# Fitting a minibinder to ATP synthase subunit delta

This site poses a mixed chemical problem: leucine, isoleucine, valine and phenylalanine side chains lie among amides and positively charged groups. A binder has to cover the greasy surface without stranding its polar neighbours. The target was ATP synthase subunit delta from Cytophagales, possibly a single domain of it, and the binder was a 65-residue minibinder. All structures and binding effects here were computed, not measured.

Target sequence: MAAESRVASRYAKSLLDLAVERGELEAVQQDMQLLHTTIRQNRQFELLLTNPIIRSDKKKAVLTALFRGKISLMTGKFLEIISNKNREDVLPGIAAEFLRQYRSYKGITRAQVITTFPLSPELRSRFMAIVAEITGNQVELEEKIDKDLIGGYVLRIGDRQIDESLKSKLEELEAEFSKNPYEKAF

Starting binder: INQEEFAEAMLAAFKDKLPKAMRKRLEDILEEVKKSGNEKAFKALERLMDEMMEEMAKDDEDDDD

Computed backbone of the complex, before any changes:
């Protein structure tokens, strides 16, 4: 499990670096999204790829039939390399990891803030700035309103919820700049 | 790529390696899915695809595919 994750990460990194070098990053990203989505939509596809008894030539035949004419040459060559090394079992992980590394490469962190009321533009900018400072990345901030929320807000960065250091920074800024808009309604 | 498209790709990839009866069953079920699209037809497709996966897992002879 952990060793397979490292293998997937290395293949994804190699593909990302090559795609960047050749100016094909967006095409390969679209191809990895297609591969990822197709695996998620078809249980038997993931089972085929990960089954150690099924021969690689059979897996390659399915990959060819699915993706011929739908993916870039670079992605096609990459899949051929994977098949020649009998590593189709890591393709689901490679697709997912490529998409994660793509976001990291573009300097984009996804964050979600859940509040009882809409954020003012000023507070939204402050949340984005804090997340950007902590992560070092550009931020895609999603706002959600949950009227049943107990407390002021929930902030998630990637798959993590707020920790104490981030909460302390947000409380400090909140006190500095404003009435507390998401607590006023109570 | 949806389940019907995936099943068609598997048929194209494995046609000569599948037993003739299984290939015909797959073709018939795919036709039924296209016509009706009902849950029963999709469940039959899913079961046959599982059978096809077991057939493809054999290491032996092409005749058994």
């Amino acid at each position: 499990m952990a060793a397979e994750s490292r293998v997937a990460s290395r293949y994804a990194k190699s593909l990302l670096d090559l795609a960047v070098e050749r100016g094909e990053l967006e095409a390969v990203q679209q191809d990895m999204q297609l591969l990822h989505t197709t695996i998620r939509q078809n249980r038997q596809f993931e089972l085929l790829l990960t089954n150690p008894i099924i021969r690689s030539d059979k897996k390659k035949a399915v990959l060819t039939a699915l993706f011929r004419g739908k993916i870039s040459l670079m992605t096609g060559k990459f899949l051929e390399i994977i098949s020649n090394k009998n590593r189709e079992d890591v393709l689901p992980g490679i697709a997912a990891e490529f998409l994660r590394q793509y976001r990291s490469y573009k300097g984009i962190t996804r964050a979600q803030v859940i509040t009882t009321f809409p954020l003012s533009p000023e507070l939204r900018s402050r949340f984005m700035a804090i997340v950007a400072e902590i992560t070092g990345n550009q931020v895609e901030l999603e706002e959600k309103i949950d009227k049943d929320l107990i407390g002021g807000y929930v902030l998630r960065i990637g798959d993590r919820q707020i920790d104490e250091s981030l909460k302390s920074k947000l409380e400090e800024l909140e006190a500095e700049f404003s009435k507390n808009p998401y607590e006023k309604a109570f | 790529i949806n389940q019907e498209e995936f099943a068609e790709a598997m048929l194209a990839a494995f046609k000569d390696k599948l037993p003739k009866a299984m290939r015909k069953r797959l073709e018939d079920i795919l036709e039924e899915v296209k016509k009706s699209g009902n849950e029963k037809a999709f469940k039959a497709l899913e079961r046959l695809m599982d059978e096809m996966m077991e057939e493809m897992a054999k290491d032996d002879e092409d005749d058994d595919d």

In the starting model, the binder's N-terminus and helix 1 lay against target N42, F45, V62 and L66, while helix 3 ran past target R43, Q44, L48 and K58. A script chose the mutations, and each trial was built on and compared with the baseline, meaning the best design so far. Mutations always refer to the binder.

## Trial 1: M53Y

With M53Y, the binder was predicted to grip the target about as well as before. In helix 3, methionine had touched target L47 and L48. Tyrosine kept L48, lost L47, reached Q44 and I54, and hydrogen-bonded to the Q44 backbone. The gains may simply have offset the loss, and the mutation was not kept.

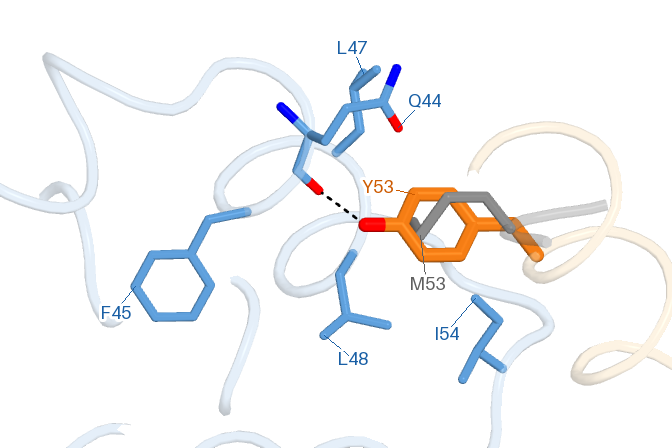
M53Y beside target Q44, L47, L48 and I54, with the old side chain gray, the new one orange and target residues blue. Here and below, any dashes link polar atoms that lie close in one sampled model; a bond that most other predictions lack is treated as absent in the text.

## Trial 2: Q3S/D50E

Q3S/D50E produced looser predicted binding than the baseline and was dropped. Binder Q3 had made a backbone hydrogen bond to target N42, while D50 formed a salt bridge with target R43 and a hydrogen bond with Q44. Glutamate keeps the charge but extends its reach, which might disturb that geometry. The variant could not be placed reliably, so neither mutation could be singled out.

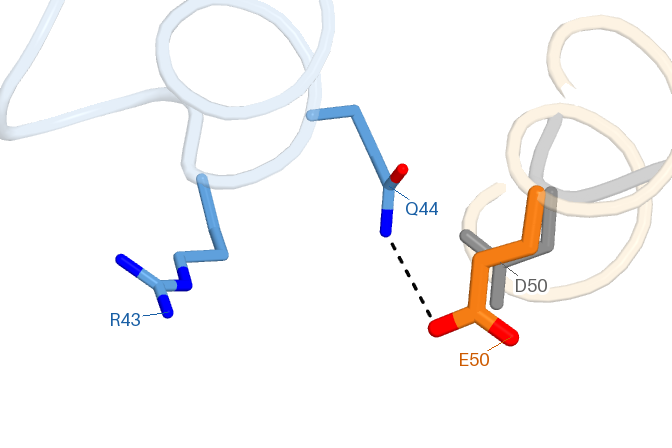
D50E with target R43 and Q44.

## Trial 3: Q3L/A9H

The interface after Q3L/A9H was predicted to be less stable, and the baseline stood. Binder A9, in helix 1, had rested against target A65 and L66, where a histidine ring could be too bulky. That remained a guess, since the binding geometry was uncertain and Q3, next to target N42, had changed too.

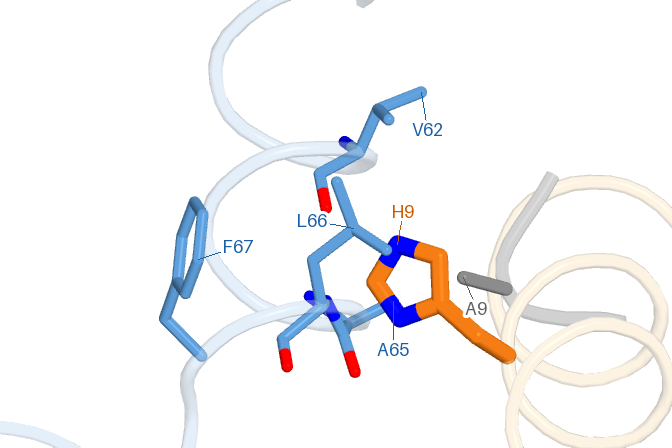
A9H, laid onto the earlier design's pose, near target V62, A65 and L66.

## Trial 4: A13P/M53F

With A13P/M53F, the modelled grip was far worse, and the pair was discarded. No dependable arrangement emerged for the complex. Binder A13 had sat against target A61 and V62, and proline, lacking a backbone NH, could have distorted helix 1 there. It seemed the likelier culprit because position 53 had already tolerated an aromatic ring, though the two were not separated.

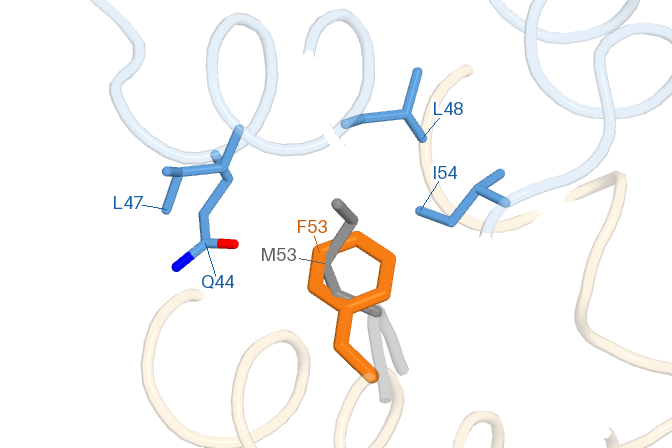
M53F among target Q44, L47, L48 and I54.

## Trial 5: F6V/D50P

F6V/D50P gave predicted binding equivalent to the baseline and was not adopted. Valine retained phenylalanine's contacts with target N42, F45 and L66 but lost Q44. P50 merely touched Q44, and the salt bridges from binder positions 46 and 50 to target R43 disappeared, as did A9's contact with target A65.

Compensation may have come from binder E5 pairing with target K70, and from binder M10 reaching target Q44 and L48.

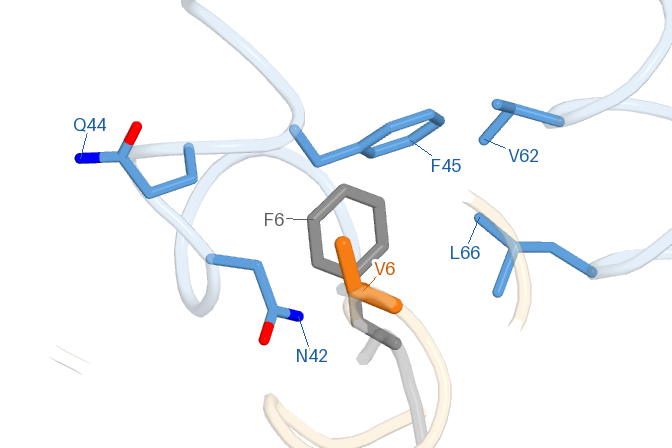
F6V facing target N42, Q44, F45 and L66.

## Trial 6: A57S/D65T

After A57S/D65T, the modelled interface was about as stable as before, so the baseline stayed. Serine exchanged alanine's nonpolar contact with target I53 for a hydrogen bond to target N51, apparently an even trade. Binder position 65, at the C-terminus, had no lasting contact in either form.

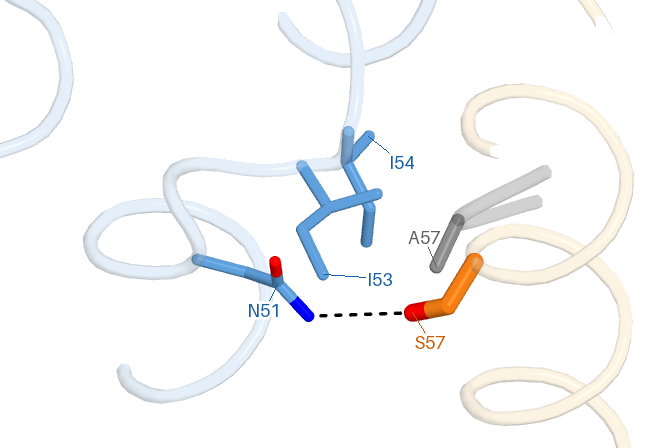
A57S near target N51, I53 and I54.

## Trial 7: M53V/M56T

With M53V/M56T, the expected grip was about the same, and neither mutation was kept. The shorter V53 touched target Q44 instead of L47 and L48. T56 met target I54 but gave up methionine's packing and backbone hydrogen bond with K58. Other binder residues seemed to fill in: M10 reached target L48, A57 reached I54, and D59 formed a salt bridge with K58.

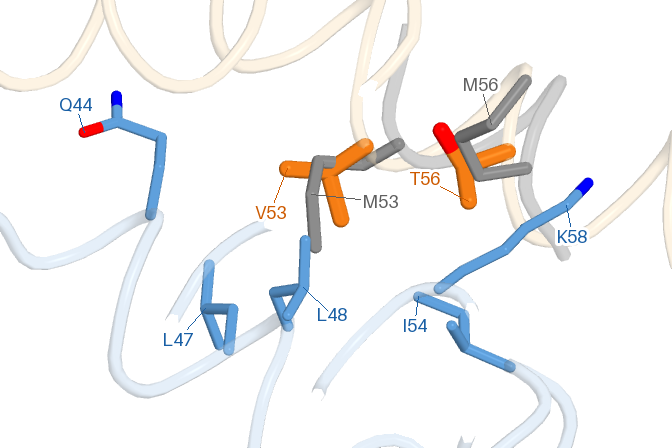
M53V/M56T with target Q44, L47, L48, I54 and K58.

## Trial 8: M49D/D59A

M49D/D59A produced far looser predicted binding and was dropped. Binder M49 had leaned on target Q44, whereas D59 had no persistent partner in the baseline. Replacing methionine with a short, charged side chain could have cost both packing and helix stability, but the model settled on no trustworthy placement to check this against.

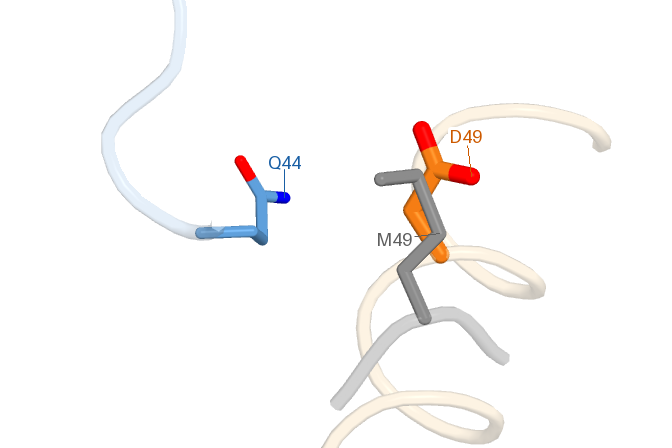
M49D next to target Q44.

## Trial 9: K17H/K34R

The interface after K17H/K34R was predicted to be more stable, and this became the baseline. Binder K17 had only grazed target K58, whereas histidine settled against it. A largely neutral ring plausibly suits that neighbour better than another positive charge. R34, in helix 2, stayed off the target, as lysine had.

Binder M56 and D60 also gained contact with target I54, and D59 paired with K58, while binder M10 lost target V62. Either mutation could have contributed.

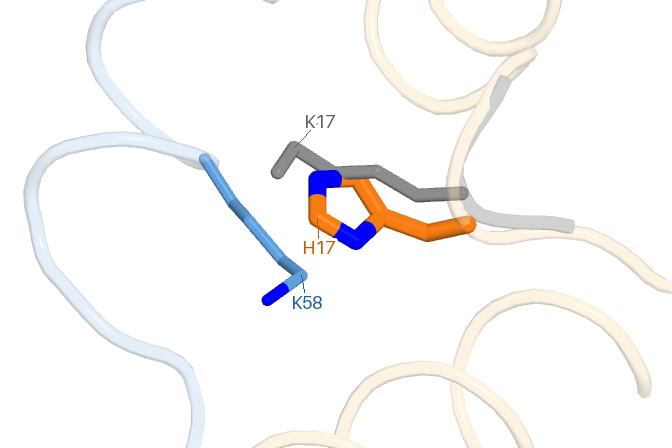
K17H beside target K58.

## Trial 10: F6L/M53L

With F6L/M53L, the predicted grip was about unchanged, and the baseline was retained. L6 covered the same target residues as phenylalanine: N42, Q44, F45 and L66. L53 held target Q44 and L48 but let go of L47. Binder M10 regained target V62, while binder D59 and D60 lost interactions with K58, so gains and losses may have cancelled.

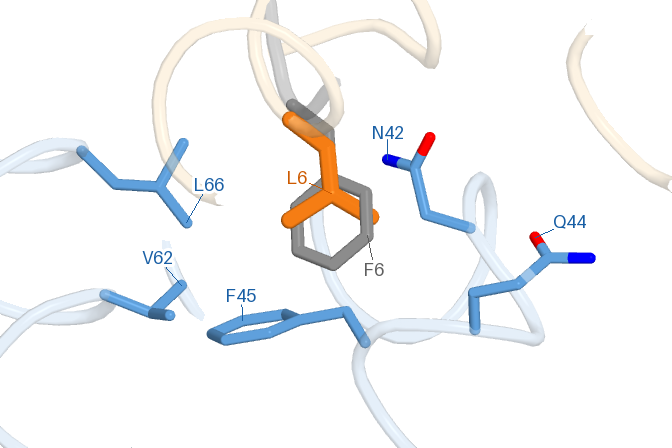
F6L against target N42, Q44, F45 and L66.

## Trial 11: H17K/E39D

H17K/E39D gave looser computed binding than the baseline and was set aside. The restored lysine still touched target K58, but binder M56 lost target I54, and M10 regained V62. Binder position 39 made no stable contact before or after. Since R34 was still present, the result pointed toward histidine as the useful part of trial 9, although E39D clouded the comparison.

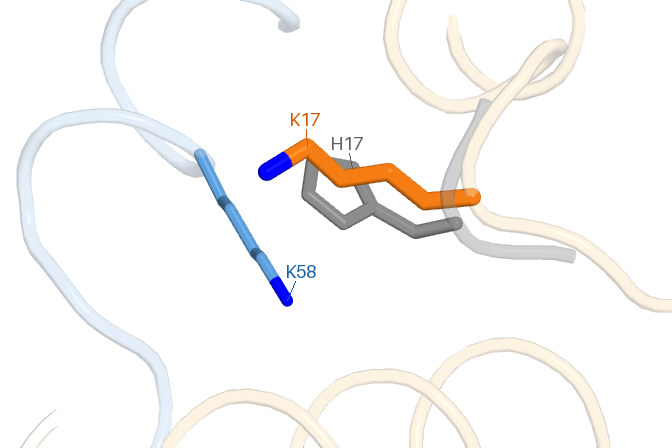
H17K beside target K58.

## Trial 12: E46D/D63N

The interface after E46D/D63N was modelled as more stable, and both mutations were carried forward. In the baseline, binder E46 only skimmed target R43 and Q44. Aspartate formed a salt bridge with R43 and hydrogen bonds with Q44, including one through the backbone, so the shorter acid appeared to fit this spacing better. N63 lost aspartate's faint contact with target R55, and its own contribution was unresolved.

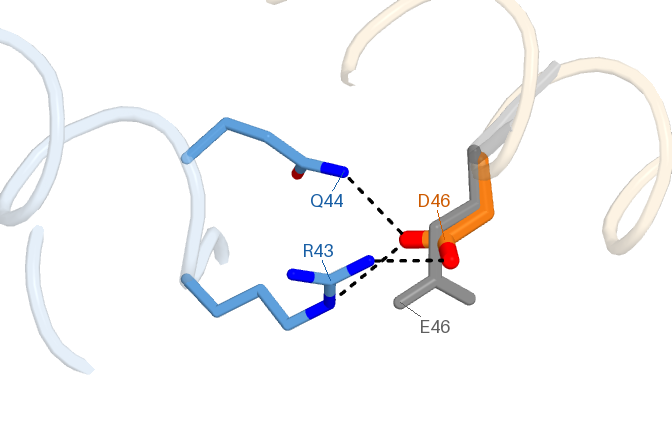
E46D with target R43 and Q44.

## Trial 13: M53L

With M53L, the binder was predicted to grip better, giving a new baseline. Leucine touched the same target residues as methionine, Q44, L47 and L48, so the contacts alone did not explain the gain. A less flexible, helix-friendly side chain may cost less to fix in place. Leucine had brought no net benefit alongside F6L on an earlier baseline, so its value probably depended on context.

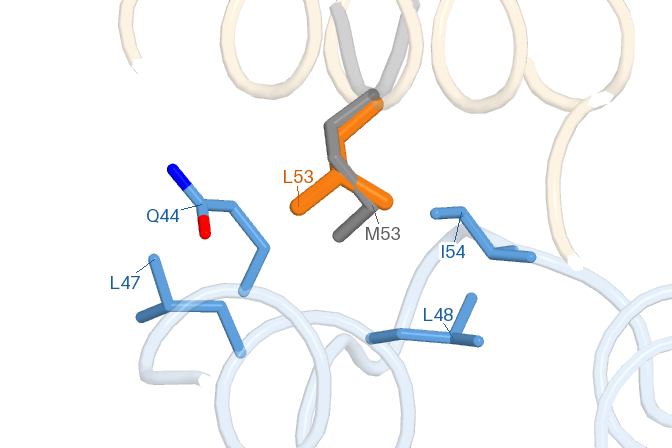
M53L among target Q44, L47, L48 and I54.

## Trial 14: F14L/D60L

F14L/D60L produced looser predicted binding and was not kept. L14 retained target K58 and V62 but no longer reached L48. Binder D60 had lain along target I53, I54, R55 and K58, with a hydrogen bond to the R55 backbone and a salt bridge to K58. Leucine can make neither bond and kept only I53.

New contacts from binder M10, M56 and D59 apparently did not make up for the combined losses.

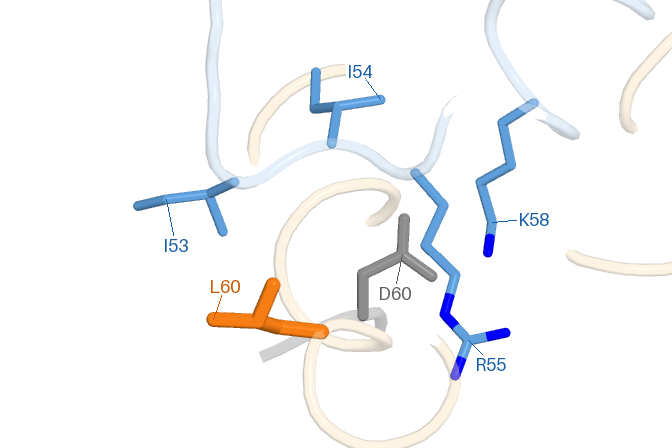
D60L near target I53, I54, R55 and K58.

## Trial 15: M56L

After M56L, the computed interface was less stable, and methionine stayed. It had spanned target I54 and K58, whereas leucine touched only K58. Binder F14 also lost target L48, though M10 regained V62. Contact with I54 may have been what mattered: threonine had made that contact in trial 7 without a net penalty, albeit alongside M53V.

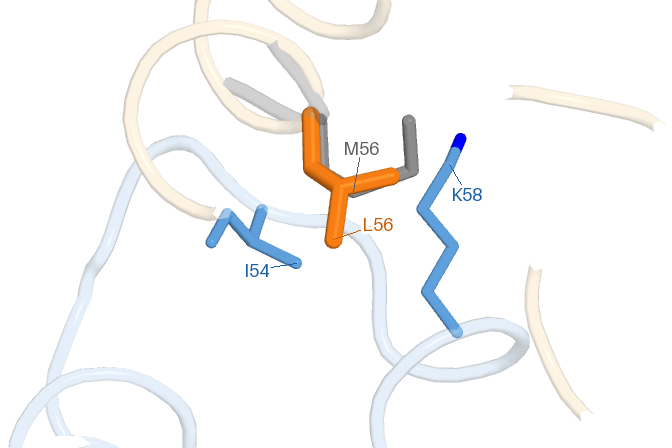
M56L with target I54 and K58.

## Trial 16: F14T

With F14T, the predicted grip was worse, and the baseline held. Phenylalanine had reached from helix 1 to target L48, K58 and V62, while the small, polar threonine kept no regular contact. Binder M10 touched target V62 and M56 gained a backbone hydrogen bond to K58, but these seemed poor substitutes for the ring's nonpolar surface.

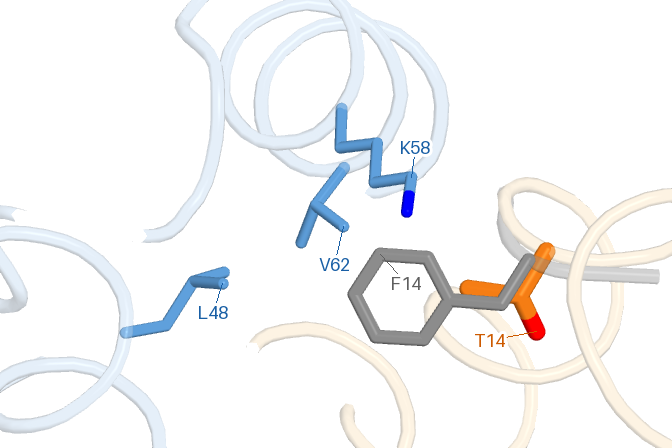
F14T facing target L48, K58 and V62.

## Trial 17: D46T

D46T gave looser predicted binding than the baseline and was discarded. Threonine preserved the backbone hydrogen bond to target Q44 but lost the other Q44 hydrogen bond and the R43 salt bridge. Farther along, binder L53 lost target L47, and binder D64 lost its salt bridge with R55. As a lone mutation, this supported a real role for the carboxylate in the model.

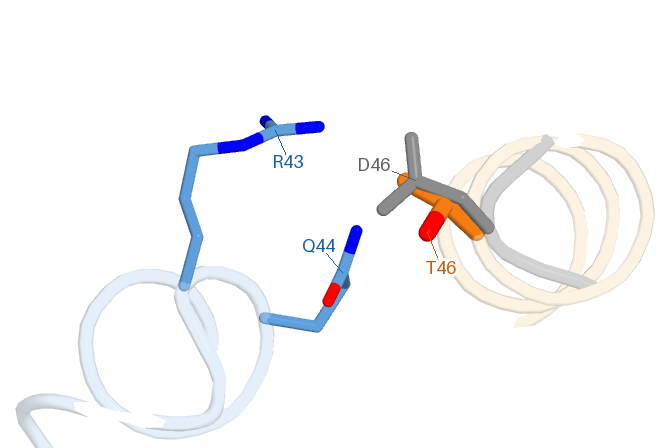
D46T with target R43 and Q44.

## What this target wants from a binder

The best design came from trial 13 and carried K17H/K34R/E46D/M53L/D63N. It was predicted to bind far better than the start, with a confidently modelled interface.

Final binder: INQEEFAEAMLAAFKDHLPKAMRKRLEDILEEVRKSGNEKAFKALDRLMDEMLEEMAKDDEDNDD

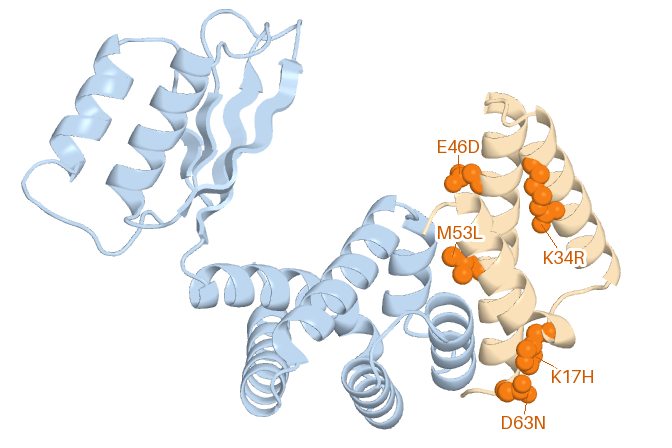
The whole final complex, with the target pale blue, the binder pale orange and side chains that differ from the start as orange spheres.

The predictions favored a nonpolar centre. Binder F14 supplied a large ring across target L48, K58 and V62, L53 covered L47 and L48, and M56 bridged I54 and K58. Binder I1 and position 6 covered the patch around target L66, with smaller hydrophobic residues tolerated at 6 in paired changes. Small alanines at binder positions 9 and 13 fitted against the target helix bearing A61 and A65.

Around that centre, the models favored acids facing the target's positive charges: binder D46 and D50 at R43, D59 and D60 at K58, and D64 at R55. D46 had the clearest support, while D50 proved replaceable in one pairing. Histidine appeared preferable to lysine at binder position 17, beside target K58.

The predictions argued most directly against a small polar residue at binder position 14, leucine at 56 and threonine at 46. Proline at 13, histidine at 9, aspartate at 49, leucine at 60 and replacements for Q3 also looked risky, though each was tested only with another mutation.